# A nanobody against a DnaA N-terminal domain-containing protein

Our target is a DnaA N-terminal domain-containing protein from Gemmatimonadota, and the sequence may cover just one domain. The site is a helical surface that mixes aromatic and aliphatic side chains with polar and charged ones.

Target sequence: MTMIPTRWRTLVHDQLESAQRRAQQAERHLADDDGGRALQEAYPAVVAGATIRVWIESPPWQHVMTPEAMHRRVQENLPSLFAALAGMDVQQVLTSPWRTTDARKYVVEARGFIDATAELTAPWLAQK

Starting nanobody: QVQLVESGGGLVQAGDSLRLSCAASGRTSSIYIMAWFRQAPGKEREFVAAINTRAFFTYYADSVRGRFTISKDNAKNTVNLRMNSLKSEDTAIYYCAAYESGFYFPEDLGNAEGYWGQGTQVTVSS

A model of the two together, with the target as the first chain:
Amino acid sequence: MTMIPTRWRTLVHDQLESAQRRAQQAERHLADDDGGRALQEAYPAVVAGATIRVWIESPPWQHVMTPEAMHRRVQENLPSLFAALAGMDVQQVLTSPWRTTDARKYVVEARGFIDATAELTAPWLAQK
Amino acid sequence: QVQLVESGGGLVQAGDSLRLSCAASGRTSSIYIMAWFRQAPGKEREFVAAINTRAFFTYYADSVRGRFTISKDNAKNTVNLRMNSLKSEDTAIYYCAAYESGFYFPEDLGNAEGYWGQGTQVTVSS
């Protein structure tokens, strides 16, 4: 049986949509030559997407995880550029000045990651 | 201990925008959820919006969805509530709250111990 409770289906849908909006805002910040703000939008989007991917593997209504275990699983699901950031002082990195050319790689990876997460999530959410 | 200070309230006209800020200080590394509640005179305090500081999930009451945006400013360790298209029914004291427990749904916040600010008044005139 693969039924997903309605409140969890709604939550996942809403958070995926929010992550997509953040990725779009990151692209707009690149267009405005603001690499720092682009990264500040892209990182939360990627973390939200990684969290959803963990839930596909271990649905939270079936598998209770400690906050520490969830954090580790999320880190393991980050795409490669963002995983490298997670090994650093992330708050300091995200608040540093970023050239647009450097930030573009991260924004491109974030958008691809969120798009792929949406594709992965759609059949999972459609299950009845 | 965690201390929360709200700012940005004021008197505005219907249709205007306001931005509320909540600055957190103290032992903030343990905070999972930051939220905004509001209380109008003669009414119970009600949930407005929340952000999970780890997953960056955002949550909104139906009455504010689409008009309000909650965000975290990593540089200032603050949580902001941008309120657009304000209505007279948005008039209330707005409180910032912070929770050390992780929750997936706003209705679960009622059973959790939280830290609270003193509130900031928002008044929306017609």

Every structure and outcome here comes from computation, and none has been measured. Residues are numbered sequentially along each chain, without an antibody numbering scheme.

In the starting model, the binder's CDR2 loop lies across the target's helices, and its T58 forms a backbone hydrogen bond to target Q15. CDR3 reaches target R7 and W8, while Y32 of CDR1 rests on target P67. Replacements are always in the binder, and we compare each design with the running best.

## CDR2 and the flank of CDR3

We begin with Y59L in CDR2, and predicted affinity falls sharply. The tyrosine lies against target L11, whereas with leucine the model cannot place the binder reliably. A smaller aliphatic side chain may not cover L11 as the ring does. We keep the starting design.

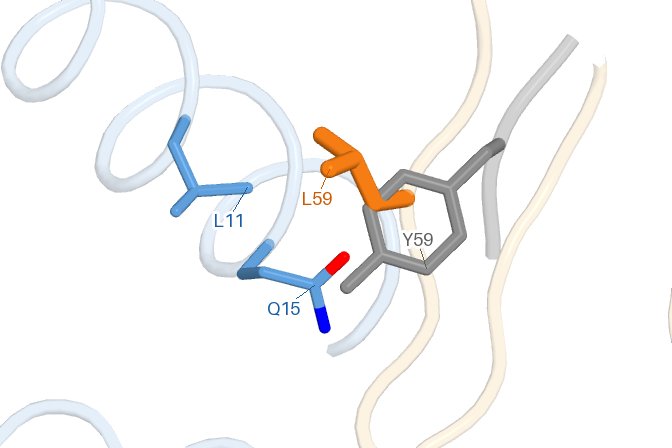
Y59L beside target L11 and Q15, with the old side chain in gray, the new one in orange and target residues in blue. In every panel, a dashed line is a polar contact in that particular model; the description keeps to bonds found in a majority of the models.

Next comes G110E in CDR3, which is predicted to strengthen binding. Neither glycine nor glutamate makes lasting contact with the target, so the contacts do not explain the gain. This design becomes the running best.

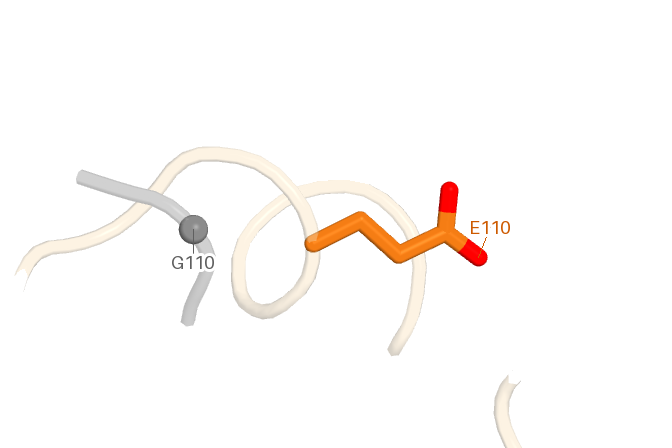
G110E, with no target residue near enough to draw.

Back in CDR2, F56L brings a large predicted loss. The phenylalanine covers target P44 and V47, and the leucine design has no dependable docked position. Aromatic faces sit well against proline rings, so this patch probably needs a flat shape as well as hydrophobicity.

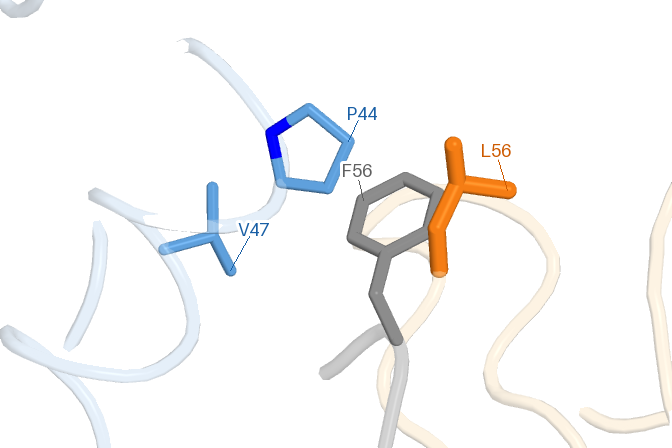
F56L with target P44 and V47.

One position along, F57I is predicted to be very damaging. Isoleucine touches the same target residues as phenylalanine: Q15, A48, T51 and W55. However, binder Y104 loses contact with target W55. Perhaps the smaller, branched side chain fits these surroundings less snugly.

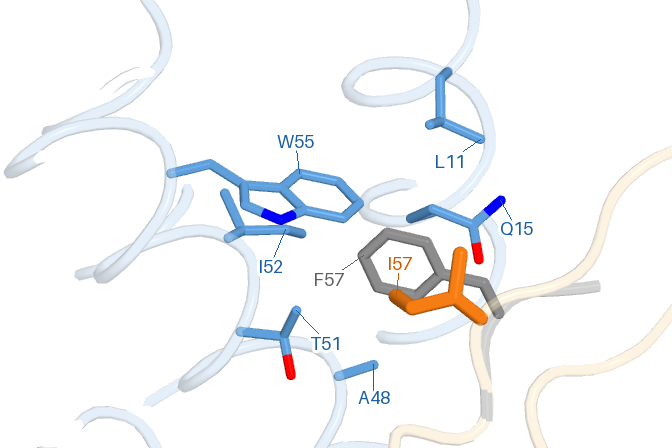
F57I among target L11, Q15, A48, T51 and W55.

With F57M, predicted affinity falls, though less steeply. Methionine also keeps the phenylalanine's partners, and binder Y104 picks up target P60. Its flexible chain may imitate the ring better than isoleucine does in this setting, but the running best retains F57.

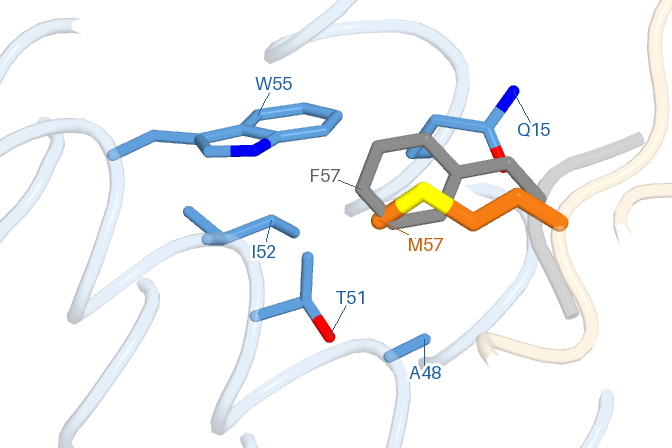
F57M among target Q15, A48, T51 and W55.

## The aromatic contacts of both loops

F105A, in CDR3, is predicted to weaken binding greatly. The ring spans target R7, W8 and L11, and with alanine no trustworthy complex emerges. A methyl group presumably leaves most of that surface uncovered, so F105 stays.

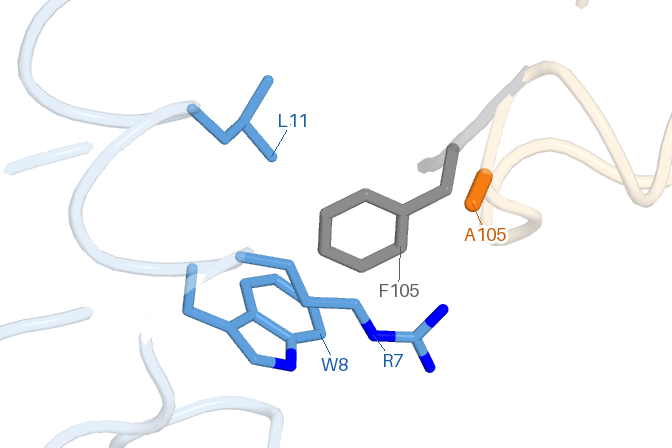
F105A, laid onto the earlier design's pose, with target R7, W8 and L11.

For F57V in CDR2, the result is a large predicted loss. The binder's placement becomes uncertain, so we have no new contacts to read. Valine may be too short to bridge target Q15, A48, T51 and W55 as phenylalanine does.

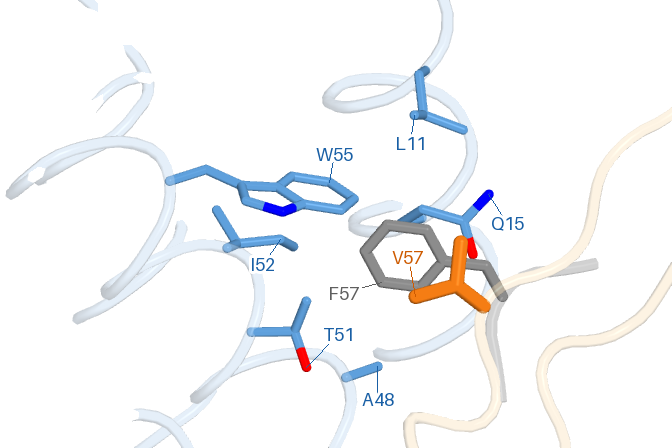
F57V among target L11, Q15, A48, T51 and W55.

## CDR2 and its surroundings

Now take T53I+A55L+F57I+A112K, for which predicted affinity rises. Binder position 55 trades alanine's contact with target T51 for leucine's reach to target V74, a natural hydrophobic pairing. I57 keeps the ring's partners, and binder T58 adds a hydrogen bond to target Q15. Binder Y104 moves from target W55 to P60, while positions 53 and 112 stay off the interface.

Notice that F57I alone is predicted to be very damaging, so its companions appear to compensate for it or change its fit. We cannot credit any one replacement, and the whole set enters the running best.

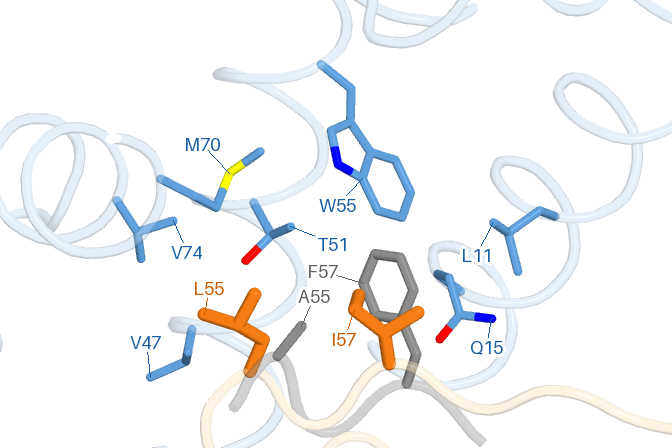
F57I and A55L with target Q15, T51, W55, M70 and V74.

I57F+F103P+E110K+K112A is predicted to weaken binding. The restored F57 meets the same target residues, and the replaced CDR3 positions have no stable partners before or after. Binder N74 gains target L94, Y104 regains target W55, and D108 forms a salt bridge with target R7. Meanwhile, binder Y32 leaves target P67, L55 leaves V74, and T58 loses its added hydrogen bond. Those losses may outweigh the gains, but we cannot isolate a cause. The running best stands.

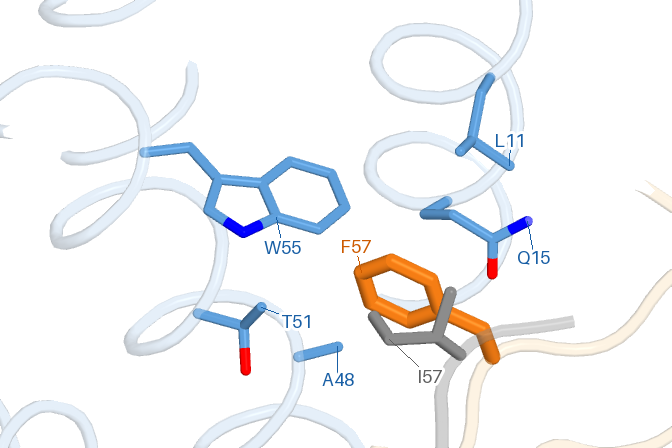
I57F among target L11, Q15, A48, T51 and W55.

Under I57M alone, predicted affinity falls steeply. Methionine keeps target Q15, T51 and W55 but lets go of A48, and binder T58's added hydrogen bond disappears. In this version of the loop, the more rigid isoleucine may seat itself better.

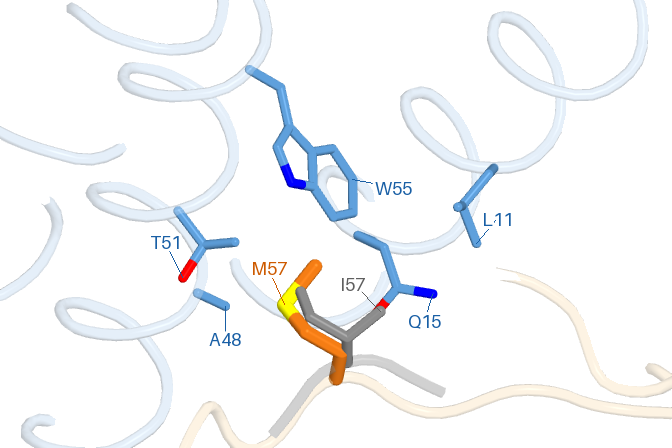
I57M among target L11, Q15, A48, T51 and W55.

The combination Y32L+L55F+I57M+Y59V gives a predicted loss. Binder L32 still meets target P67, and the larger F55 extends beyond target V74 to M70 and H71. M57 keeps all of isoleucine's partners this time, and binder Y104 gains target L11 and W55. But V59 only grazes L11, and T58 again loses its added hydrogen bond. The loss is milder than with I57M alone, suggesting some compensation, but we carry none of this forward.

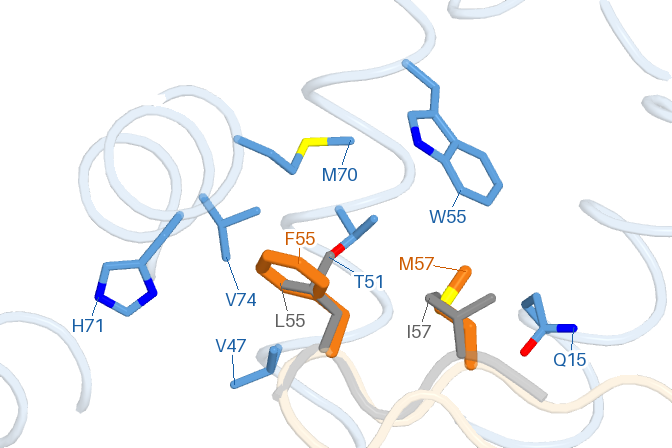
L55F and I57M with target Q15, T51, W55, M70, H71 and V74.

## CDR3 and the surface around target W8

Y104F is predicted to be tolerated, with essentially no change. The tyrosine touches target W8 and P60, while the phenylalanine has no persistent partner, and binder N74 gains target L94. The hydroxyl and those contacts seem dispensable here. The running best keeps Y104.

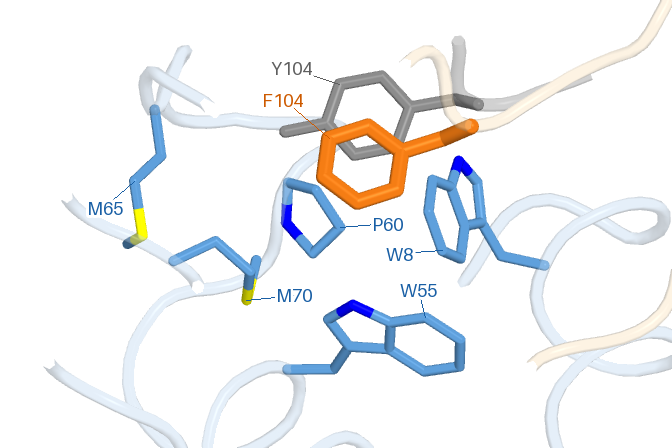
Y104F near target W8, W55, P60 and M70.

F56L+I57L+Y104L+F105M is predicted to weaken binding severely, and the binder shifts on the target. Binder L56 keeps target Y43 but loses P44 and V47, L57 loses target W55, and L104 disengages. M105 retains the ring's partners. Binder N74 gains target Q91 and D108 pairs with target R7, while T58's added hydrogen bond goes. Removing so much aromatic surface probably loosens the fit, as F56L alone suggests, though we cannot apportion the loss.

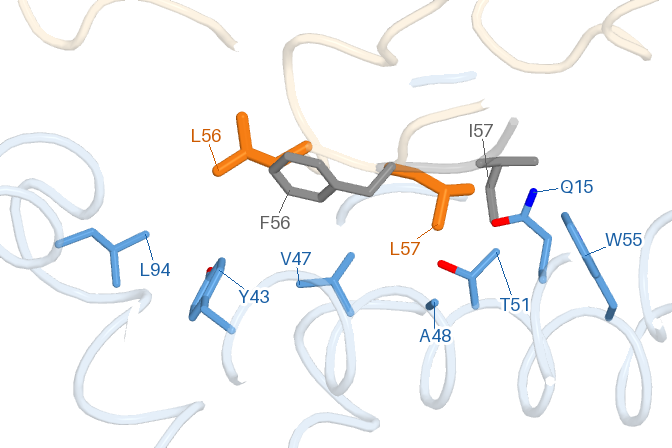
I57L and F56L with target Q15, Y43, V47, A48, T51 and W55.

F103G, in CDR3, is predicted to be advantageous. Neither residue engages the target, but neighbouring binder Y104 gains target L11 and W55. Glycine's flexibility may let that ring settle in. Binder L55 moves from target V74 to M70, Y59 leaves L11, and T58 gives up its added hydrogen bond, so that bond is evidently not required. This is our new running best.

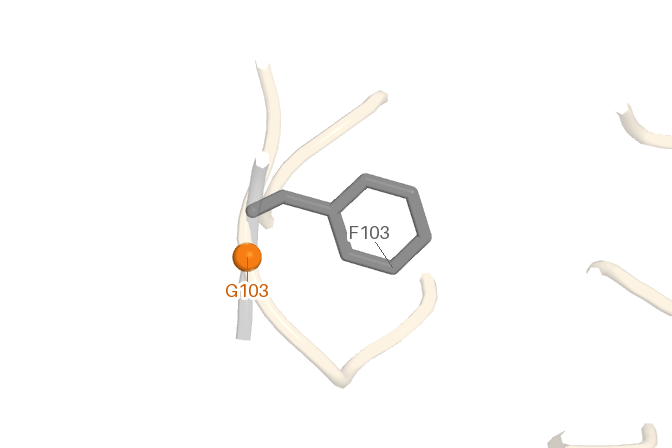
F103G, with no target residue within drawing range.

With F105Y we see a large predicted loss. The tyrosine hydrogen-bonds to the backbone of target R7 and still touches R7 and W8, but it loses L11. Binder Y104 also loses target L11 and W55, while the earlier contacts of L55, T58 and Y59 return. Accommodating the hydroxyl may pull CDR3 out of its hydrophobic seat, at a cost the new bond does not repay.

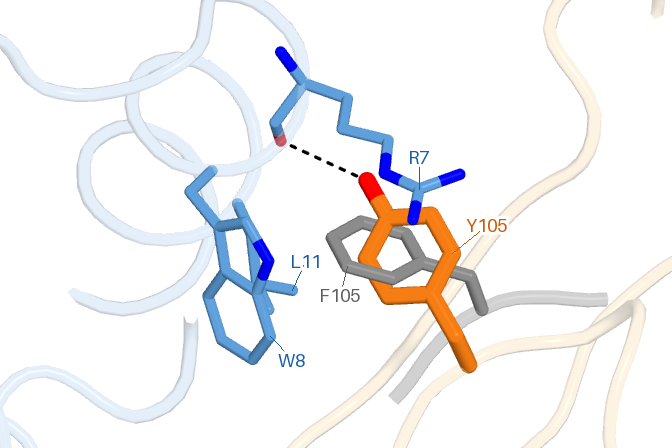
F105Y with target R7, W8 and L11.

## What this target wants

The overall best carries T53I+A55L+F57I+F103G+G110E+A112K. It shows a large predicted gain over the start, and its modelled interface is confident.

Final nanobody: QVQLVESGGGLVQAGDSLRLSCAASGRTSSIYIMAWFRQAPGKEREFVAAINIRLFITYYADSVRGRFTISKDNAKNTVNLRMNSLKSEDTAIYYCAAYESGGYFPEDLENKEGYWGQGTQVTVSS

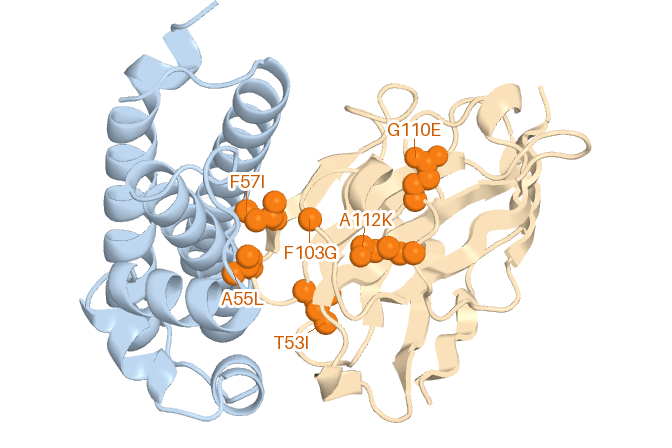
The final complex, with the target in pale blue, the binder in pale orange and side chains that differ from the start as orange spheres.

The predictions favor phenylalanine at binder position 56, over target Y43, P44 and V47, and at 105, over target R7, W8 and L11. Position 57 needs a substantial hydrophobic side chain against target Q15, A48, T51 and W55. Phenylalanine does best there in the original loop, and isoleucine succeeds only with companion replacements, including L55, which ends up against target M70.

They also favor keeping Y59 and an aromatic residue at 104, with glycine at 103 and glutamate at 110, even though those last two make no direct contact. Around this core, binder E107 and R65 form salt bridges with target R7 and D14, and T58 keeps its backbone bond to Q15, though none is replaced in these designs.

The replacements to avoid, by these predictions, are leucine at 56 or 59, valine or methionine at 57, and alanine or tyrosine at 105. Above all, judge each side chain in its surroundings, because keeping the same partners does not guarantee the same predicted affinity.